Interviewer: The target is a phosphatidylethanolamine-binding protein from Mycobacteriaceae: MIGKVLRRVRADPRRSPLAGSGFEAPATITVTSPAFADGGPIPRRHAGRGVGDDVSPEVQWQGVPPGTAALVLLMDDVDVPLRSPLIHSVAIMAPDAEGLGEGEFRTGAEGVRVVPTMLSKDGYSGPRPIPGHGPHCYRFHLLALKHPVPEAAASVKAVLSGASGHVLARGTLTGTYER

The starting design is a 72-residue minibinder: DEEEDYYKLFKEYRKKRIAEISKEHGVPEEELSEDVLNIVDIFALIKLESAKEAEATKEPVDKEIAELIKQQ

Predicted structure:
């Protein structure tokens, strides 16, 4: 079972783009979900295609500072057997957004601009960890940006390059999933 | 553009591997389970990051794919 063979192989969180100095910011935003506790298991409903229903969880936040021009919600897996964390899903919202309802992390949801990733062009791609690899931590990062995200920024790299050095505050909700 | 080139290379590796599995096991590509496709995706990412790591994991990956197909 490949998961057991790779069990100790996990990404280095320091290789995340969000670990760079350009993303240092006060961790003053509280990110929560009614679907799971911080550090707790993500329900199967929110696990990815072929594992669960691939429905995004409801996510809520508080503490977005004055002067915020855009919000970025980024989900990653820090335990994938790669060198760097795997970015699952990225969305951009207006600064007055207070959360996303269940299933709203998708193209077509009001006020949600999806940024394509390797795993999904149109929204949420839920946990699909390799069986037997042990628990994976999935992090929902919220970034409050000083500047809007230009419409021309159509990739994760473009969005993060523009955000670097302009993060006013951030917060993280972590869930786990294991097969 | 660099992210898009990496994405294209990932898709090429994925497509090639799916075709190989289909031929080797006699299972049409559209009948491969999401569990098989998940393993293919992870291995494609490993291969893009390290040829050495990909070589080291090839045999366990092939065995896992065979086991998953047997369960289909």
């Amino acid at each position: 079972m490949i998961g057991k063979v790779l069990r100790r192989v996990r990404a280095d969180p320091r290789r995340s783009p969000l670990a760079g100095s350009g993303f240092e910011a006060p961790a003053t935003i509280t990110v929560t979900s009614p679907a799971f506790a911080d550090g707790g298991p993500i329900p199967r409903r929110h696990a990815g295609r072929g594992v669960g229903d691939d429905v995004s969880p409801e996510v809520q936040w508080q503490g977005v500072p004055p002067g915020t021009a855009a919000l970025v919600l980024l989900m990653d897996d820090v335990d994938v057997p790669l060198r760097s964390p795997l970015i699952h899903s990225v969305a951009i919202m207006a600064p007055d957004a207070e959360g996303l309802g269940e299933g709203e992390f998708r193209t077509g949801a009001e006020g949600v601009r999806v940024v394509p990733t390797m795993l999904s062009k149109d929204g949420y791609s839920g946990p699909r960890p390799i069986p037997g690899h042990g628990p994976h931590c999935y992090r929902f990062h919220l970034l409050a940006l000083k500047h809007p995200v230009p419409e021309a920024a159509a990739s994760v790299k473009a969005v993060l390059s523009g955000a670097s050095g302009h993060v006013l505050a951030r917060g993280t909700l972590t869930g786990t999933y294991e097969r | 553009d660099e992210e898009e080139d990496y994405y294209k290379l990932f898709k090429e590796y994925r497509k090639k591997r799916i075709a190989e599995i289909s031929k080797e096991h006699g299972v049409p590509e559209e009948e491969l389970s999401e569990d098989v496709l998940n393993i293919v995706d992870i291995f494609a990412l490993i291969k893009l990051e390290s040829a050495k790591e990909a070589e080291a994991t090839k045999e366990p990956v092939d065995k896992e794919i065979a086991e998953l197909i047997k369960q289909q």

How does it sit?

Designer: The structures are models, so every binding effect is a prediction, not a measurement. The binder's opening loop meets target Val156 and Lys157, and helix 1 rests on target Met118. Helix 2 pairs acidic residues with target Arg49, Arg128 and Arg179, and covers the target's hydrophobic Leu82, Leu86 and Ile130. Helix 3 lies against target Ile2. This design is our first reference, and a mutant replaces it only by improving on it.

Interviewer: Does p.Lys11Arg strengthen binding?

Designer: No, predicted binding stays about the same. Neither positive side chain holds a steady target contact from this helix 1 position. Binder Glu49 gains a hydrogen bond from its backbone to target Arg83, without evident benefit.

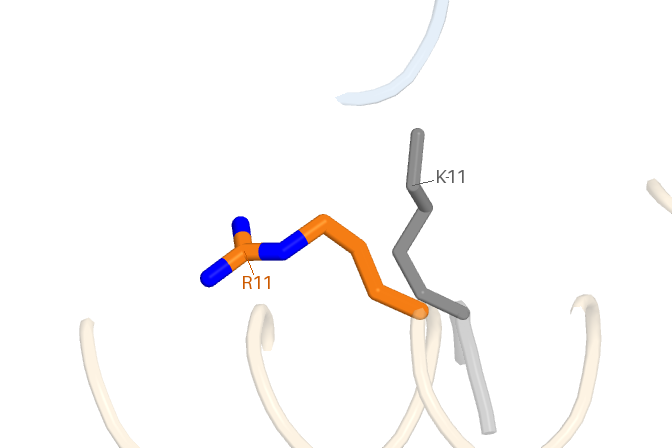
Close-up of p.Lys11Arg, with the old side chain gray and the new one orange; target residues, blue in these views, are too distant to appear here. Only one of the repeated predictions is pictured each time, with dashes for its possible hydrogen bonds; only those that persist from model to model count as bonds in the text.

Interviewer: After p.Glu3Met + p.Phe10Leu + p.Glu53Asp, does binding go down?

Designer: Yes, it is predicted to fall, and the mutant has no reliable placement. In the reference, binder Glu3 touches target Val156 and Lys157, Phe10 rests on target Met118, and Glu53 grazes target Val9. Losing either of the first two anchors could matter, but the swaps cannot be separated.

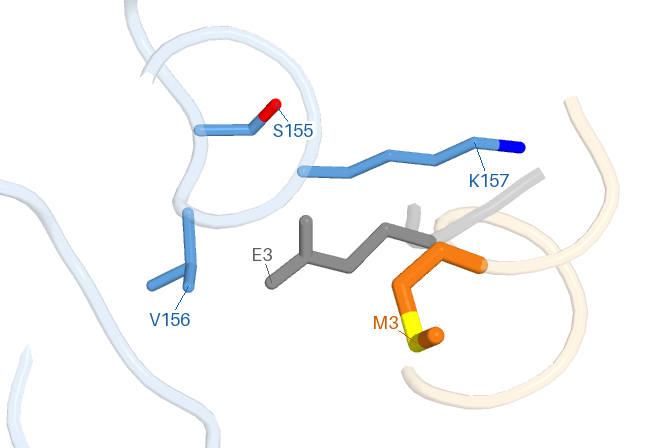
Close-up of p.Glu3Met, overlaid on the reference pose, with target Ser155, Val156 and Lys157.

Interviewer: What's the verdict on p.Glu4Phe?

Designer: Unfavorable: weaker predicted binding, with an uncertain pose. Binder Glu4, in helix 1, has no lasting target contact, so contacts don't explain this. An exposed aromatic ring may suit the spot less than a charge.

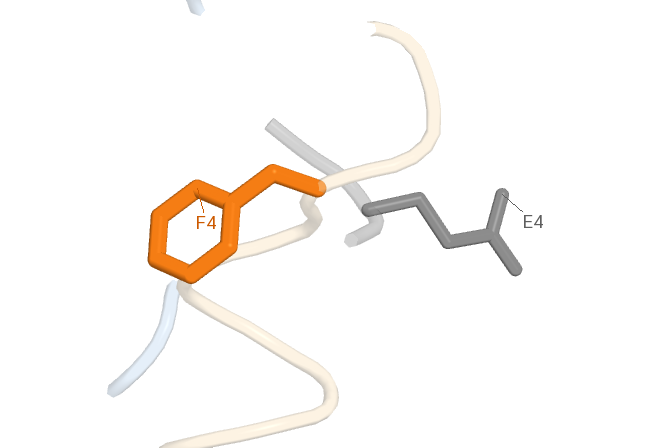
Close-up of p.Glu4Phe, overlaid on the reference pose, with no target residue near enough to draw.

Interviewer: Does p.Glu3Asp + p.Glu34His + p.Leu45Met strengthen binding?

Designer: Yes, greatly in the prediction, and this becomes the reference. Binder Asp3 keeps the hydrogen bond to target Lys157's backbone but leaves Val156. In helix 2, His34 still lies against target Arg49 and Gly50, without the salt bridges to Arg49 and Arg128. Met45 covers target Leu82, Leu86 and Met118, as leucine did. Binder Tyr7 and Asn38 gain hydrogen bonds to target Thr117 and Arg128, respectively. No single swap can take the credit from this comparison.

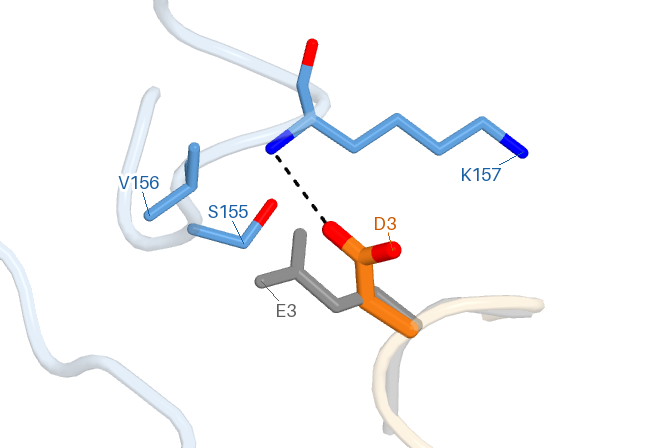
Close-up of p.Glu3Asp with target Ser155, Val156 and Lys157.

Interviewer: Does binding drop with p.Asp3Ser?

Designer: No, predicted binding rises instead, so serine is carried forward. It only brushes target Lys157, losing aspartate's hydrogen bond. Binder Glu2, however, trades its salt bridge to Lys157 for a backbone-to-backbone hydrogen bond and settles against target Ile87 and Val156. A small, neutral neighbor may let the loop seat better, even though binder Tyr7 loses its bond to target Thr117.

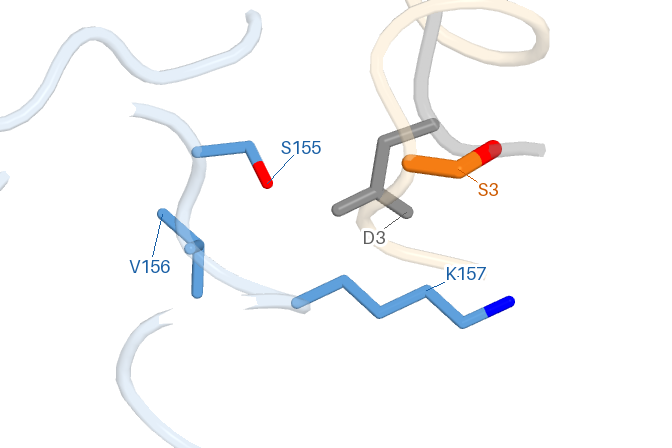
Close-up of p.Asp3Ser with target Ser155, Val156 and Lys157.

Interviewer: How do you judge p.Ser3Lys + p.Glu4Val + p.Glu64Leu?

Designer: Much weaker predicted binding, with no dependable pose. In the reference, binder Ser3 and Glu4 barely reach the target, while Glu64 in helix 3 touches target Met1 and Ile2 and hydrogen-bonds to Ile2's backbone. Leucine's side chain cannot make that bond, and the new lysine might repel target Lys157.

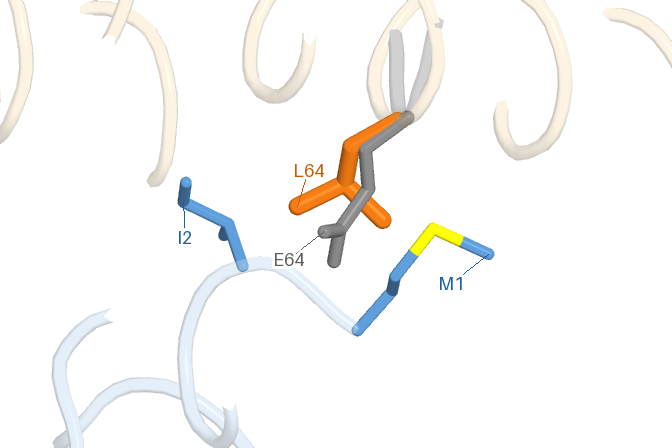
Close-up of p.Glu64Leu, overlaid on the reference pose, with target Met1 and Ile2.

Interviewer: Is binding stronger with p.His34Asp?

Designer: No, it is predicted to be far weaker. Aspartate keeps the contact with target Arg49 and Gly50 but forms no salt bridge, and binder Glu2 loses its hold on target Ile87, Val156 and Lys157. A nearby arginine evidently doesn't guarantee that an acid helps; histidine's ring may fit this surface better.

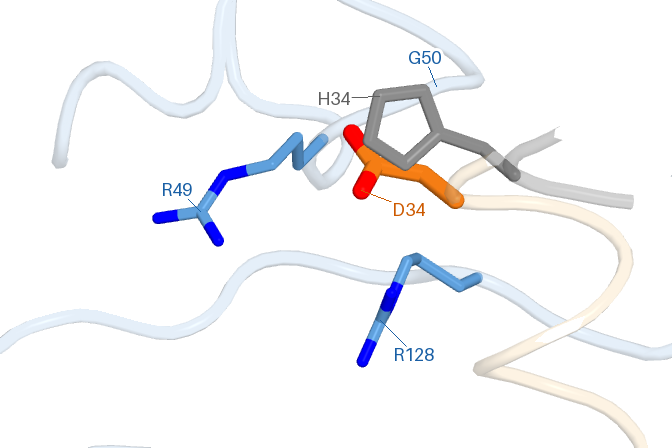
Close-up of p.His34Asp with target Arg49, Gly50 and Arg128.

Interviewer: Does p.Ser3Glu + p.His34Tyr + p.Met45Leu reduce binding?

Designer: Yes, sharply, the models suggest. Binder Glu3 hydrogen-bonds to target Lys157's backbone, and Tyr34 to target Arg49. But Leu45 touches only target Leu82 and Leu86, missing Met118, and binder Glu2 loses the same contacts as in the previous mutant. The added hydrogen bonds apparently don't compensate.

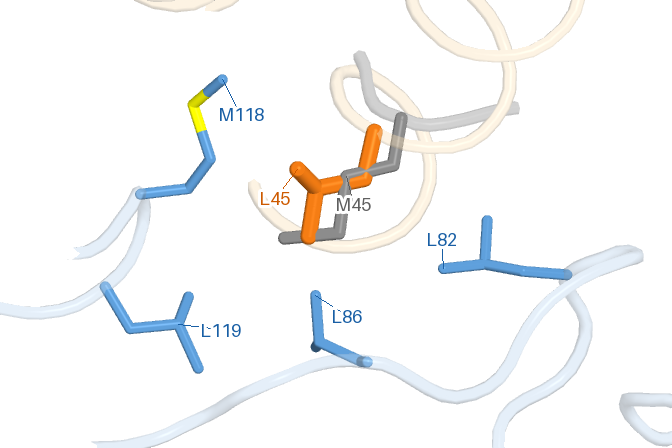
Close-up of p.Met45Leu with target Leu82, Leu86, Met118 and Leu119.

Interviewer: What's the call on p.Ile42Leu?

Designer: Favorable: stronger predicted binding, and a new reference. Isoleucine at this helix 2 position touches only target Ile130, whereas leucine also reaches Pro81 and Leu82. Branching farther from the backbone probably lets it fill this hydrophobic patch more fully.

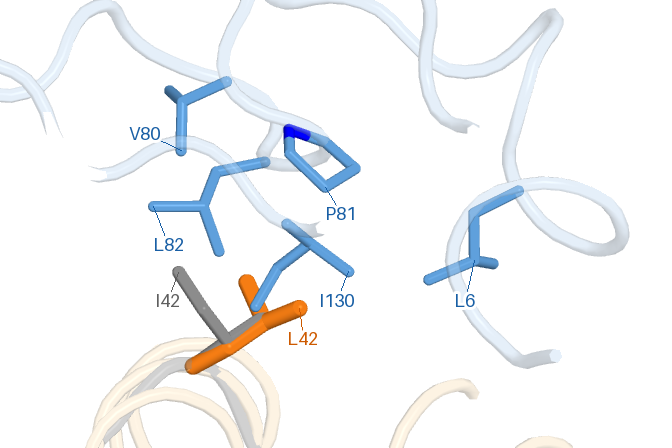
Close-up of p.Ile42Leu with target Pro81, Leu82 and Ile130.

Interviewer: Does p.Glu64Asp improve binding?

Designer: No, computed binding is much weaker. The shorter acid retains the contacts with target Met1 and Ile2, hydrogen bond included. Distant binder Glu2 loses its backbone bond to target Lys157, but the local contacts don't account for so large a drop.

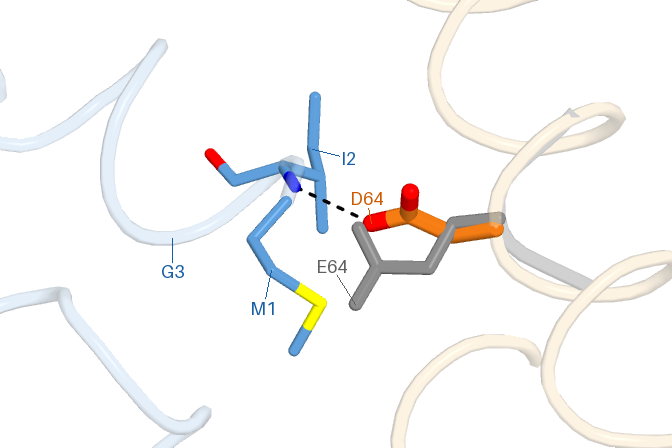
Close-up of p.Glu64Asp with target Met1, Ile2 and Gly3.

Interviewer: After p.Ser3Glu + p.His34Glu + p.Ile46Val, does binding decline?

Designer: Yes, steeply in the prediction, and the placement becomes uncertain. The first two swaps restore the starting acids, replacing binder residues that touch target Lys157 and the Arg49–Gly50 loop. The third trims a helix 2 side chain that skims target Leu6, Pro81 and Leu82. Any of them could contribute.

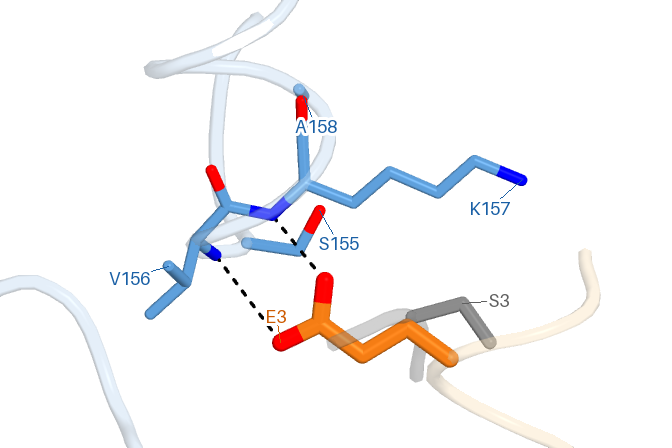
Close-up of p.Ser3Glu with target Ser155, Val156, Lys157 and Ala158.

Interviewer: And the verdict on p.Tyr7Met?

Designer: Unfavorable: binding is modeled as weaker. Methionine touches target Thr117 and Met118 just as tyrosine does, but binder Glu2 shifts from target Ile87 and Lys157 toward Met118. The rigid ring in helix 1 may help position the opening loop.

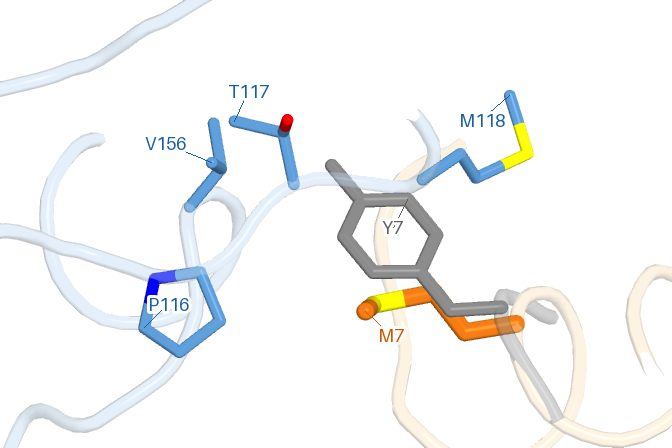
Close-up of p.Tyr7Met with target Pro116, Thr117, Met118 and Val156.

Interviewer: Does p.Glu4Leu + p.Phe10Gly + p.Asn38Ala strengthen binding?

Designer: No, predicted binding is far weaker, with no trustworthy pose. Binder Glu4 merely grazes target Ala154 and Ser155, but the other swaps remove the ring resting on target Met118 and the amide bonded to target Arg128. Glycine could also loosen helix 1. Their individual costs are unknown.

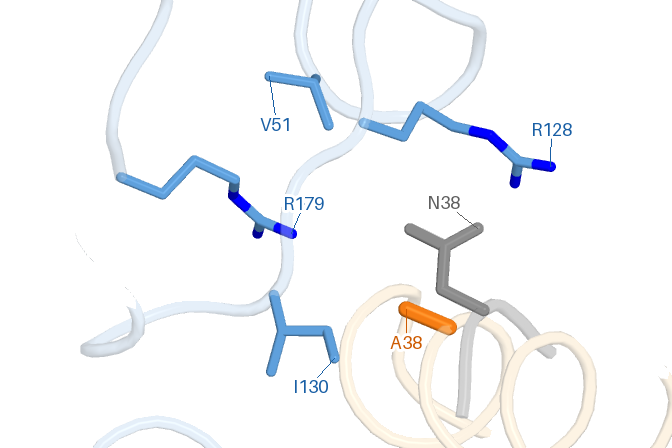
Close-up of p.Asn38Ala with target Val51, Arg128, Ile130 and Arg179.

Interviewer: Does binding fall with p.Met45Leu alone?

Designer: Yes, a large fall is predicted, and the pose is unresolved. This isolates the value of binder Met45, which spans target Leu82, Leu86 and Met118. Leucine touches all three in the starting design, so reach alone is not the explanation; methionine's flexible, unbranched chain may fit among them better.

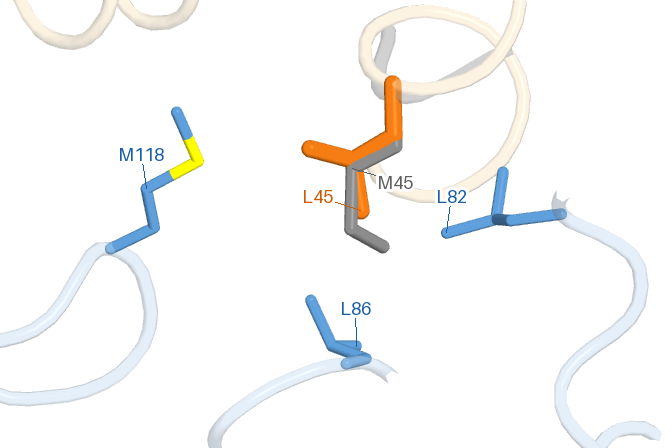
Close-up of p.Met45Leu with target Leu82, Leu86 and Met118.

Interviewer: What's the verdict on p.His34Asp now that the reference has Leu42?

Designer: Again much weaker predicted binding, this time without a credible pose. That reinforces the preference for histidine over aspartate against target Arg49 and Gly50.

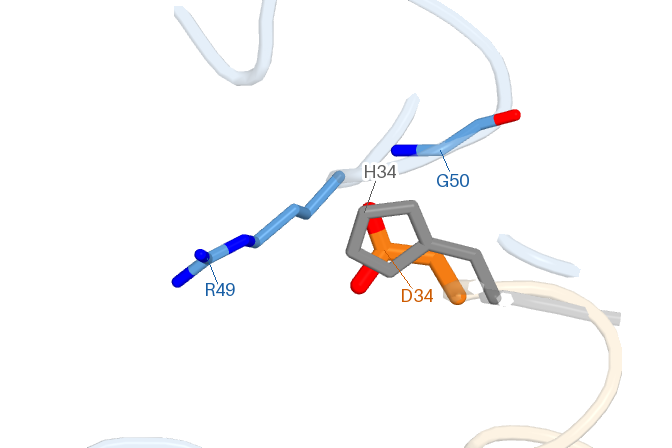
Close-up of p.His34Asp with target Arg49 and Gly50.

Interviewer: Which design comes out best?

Designer: The one carrying p.Glu3Ser + p.Glu34His + p.Ile42Leu + p.Leu45Met, predicted to bind far better than the start, with a confidently modeled interface: DESEDYYKLFKEYRKKRIAEISKEHGVPEEELSHDVLNIVDLFAMIKLESAKEAEATKEPVDKEIAELIKQQ

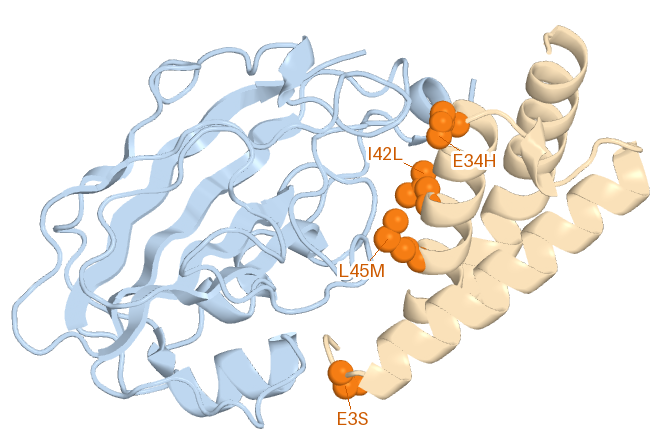
The whole final complex, with the target pale blue, the binder pale orange and side chains that differ from the start as orange spheres.

Interviewer: What does this target want from a binder?

Designer: The predictions favor a closely fitted hydrophobic center: binder Leu42 against target Pro81, Leu82 and Ile130, flexible Met45 across Leu82, Leu86 and Met118, and aromatic residues at binder positions 6, 7 and 10 on Met118. At the edges, they favor small Ser3 beside target Lys157, His34 against target Arg49 and Gly50, and full-length Glu64 at target Ile2.

The best model also keeps polar links whose individual worth is untested: binder Asp35 to target Arg179, Asn38 and Asp41 to target Arg128, and Glu49 to the backbone of target Arg83 and Ser84.

The predictions argue against aspartate at binder positions 34 and 64, leucine at 45, methionine at 7 and phenylalanine at 4. Around this target's arginines, they give no reason to assume that more negative charge is better.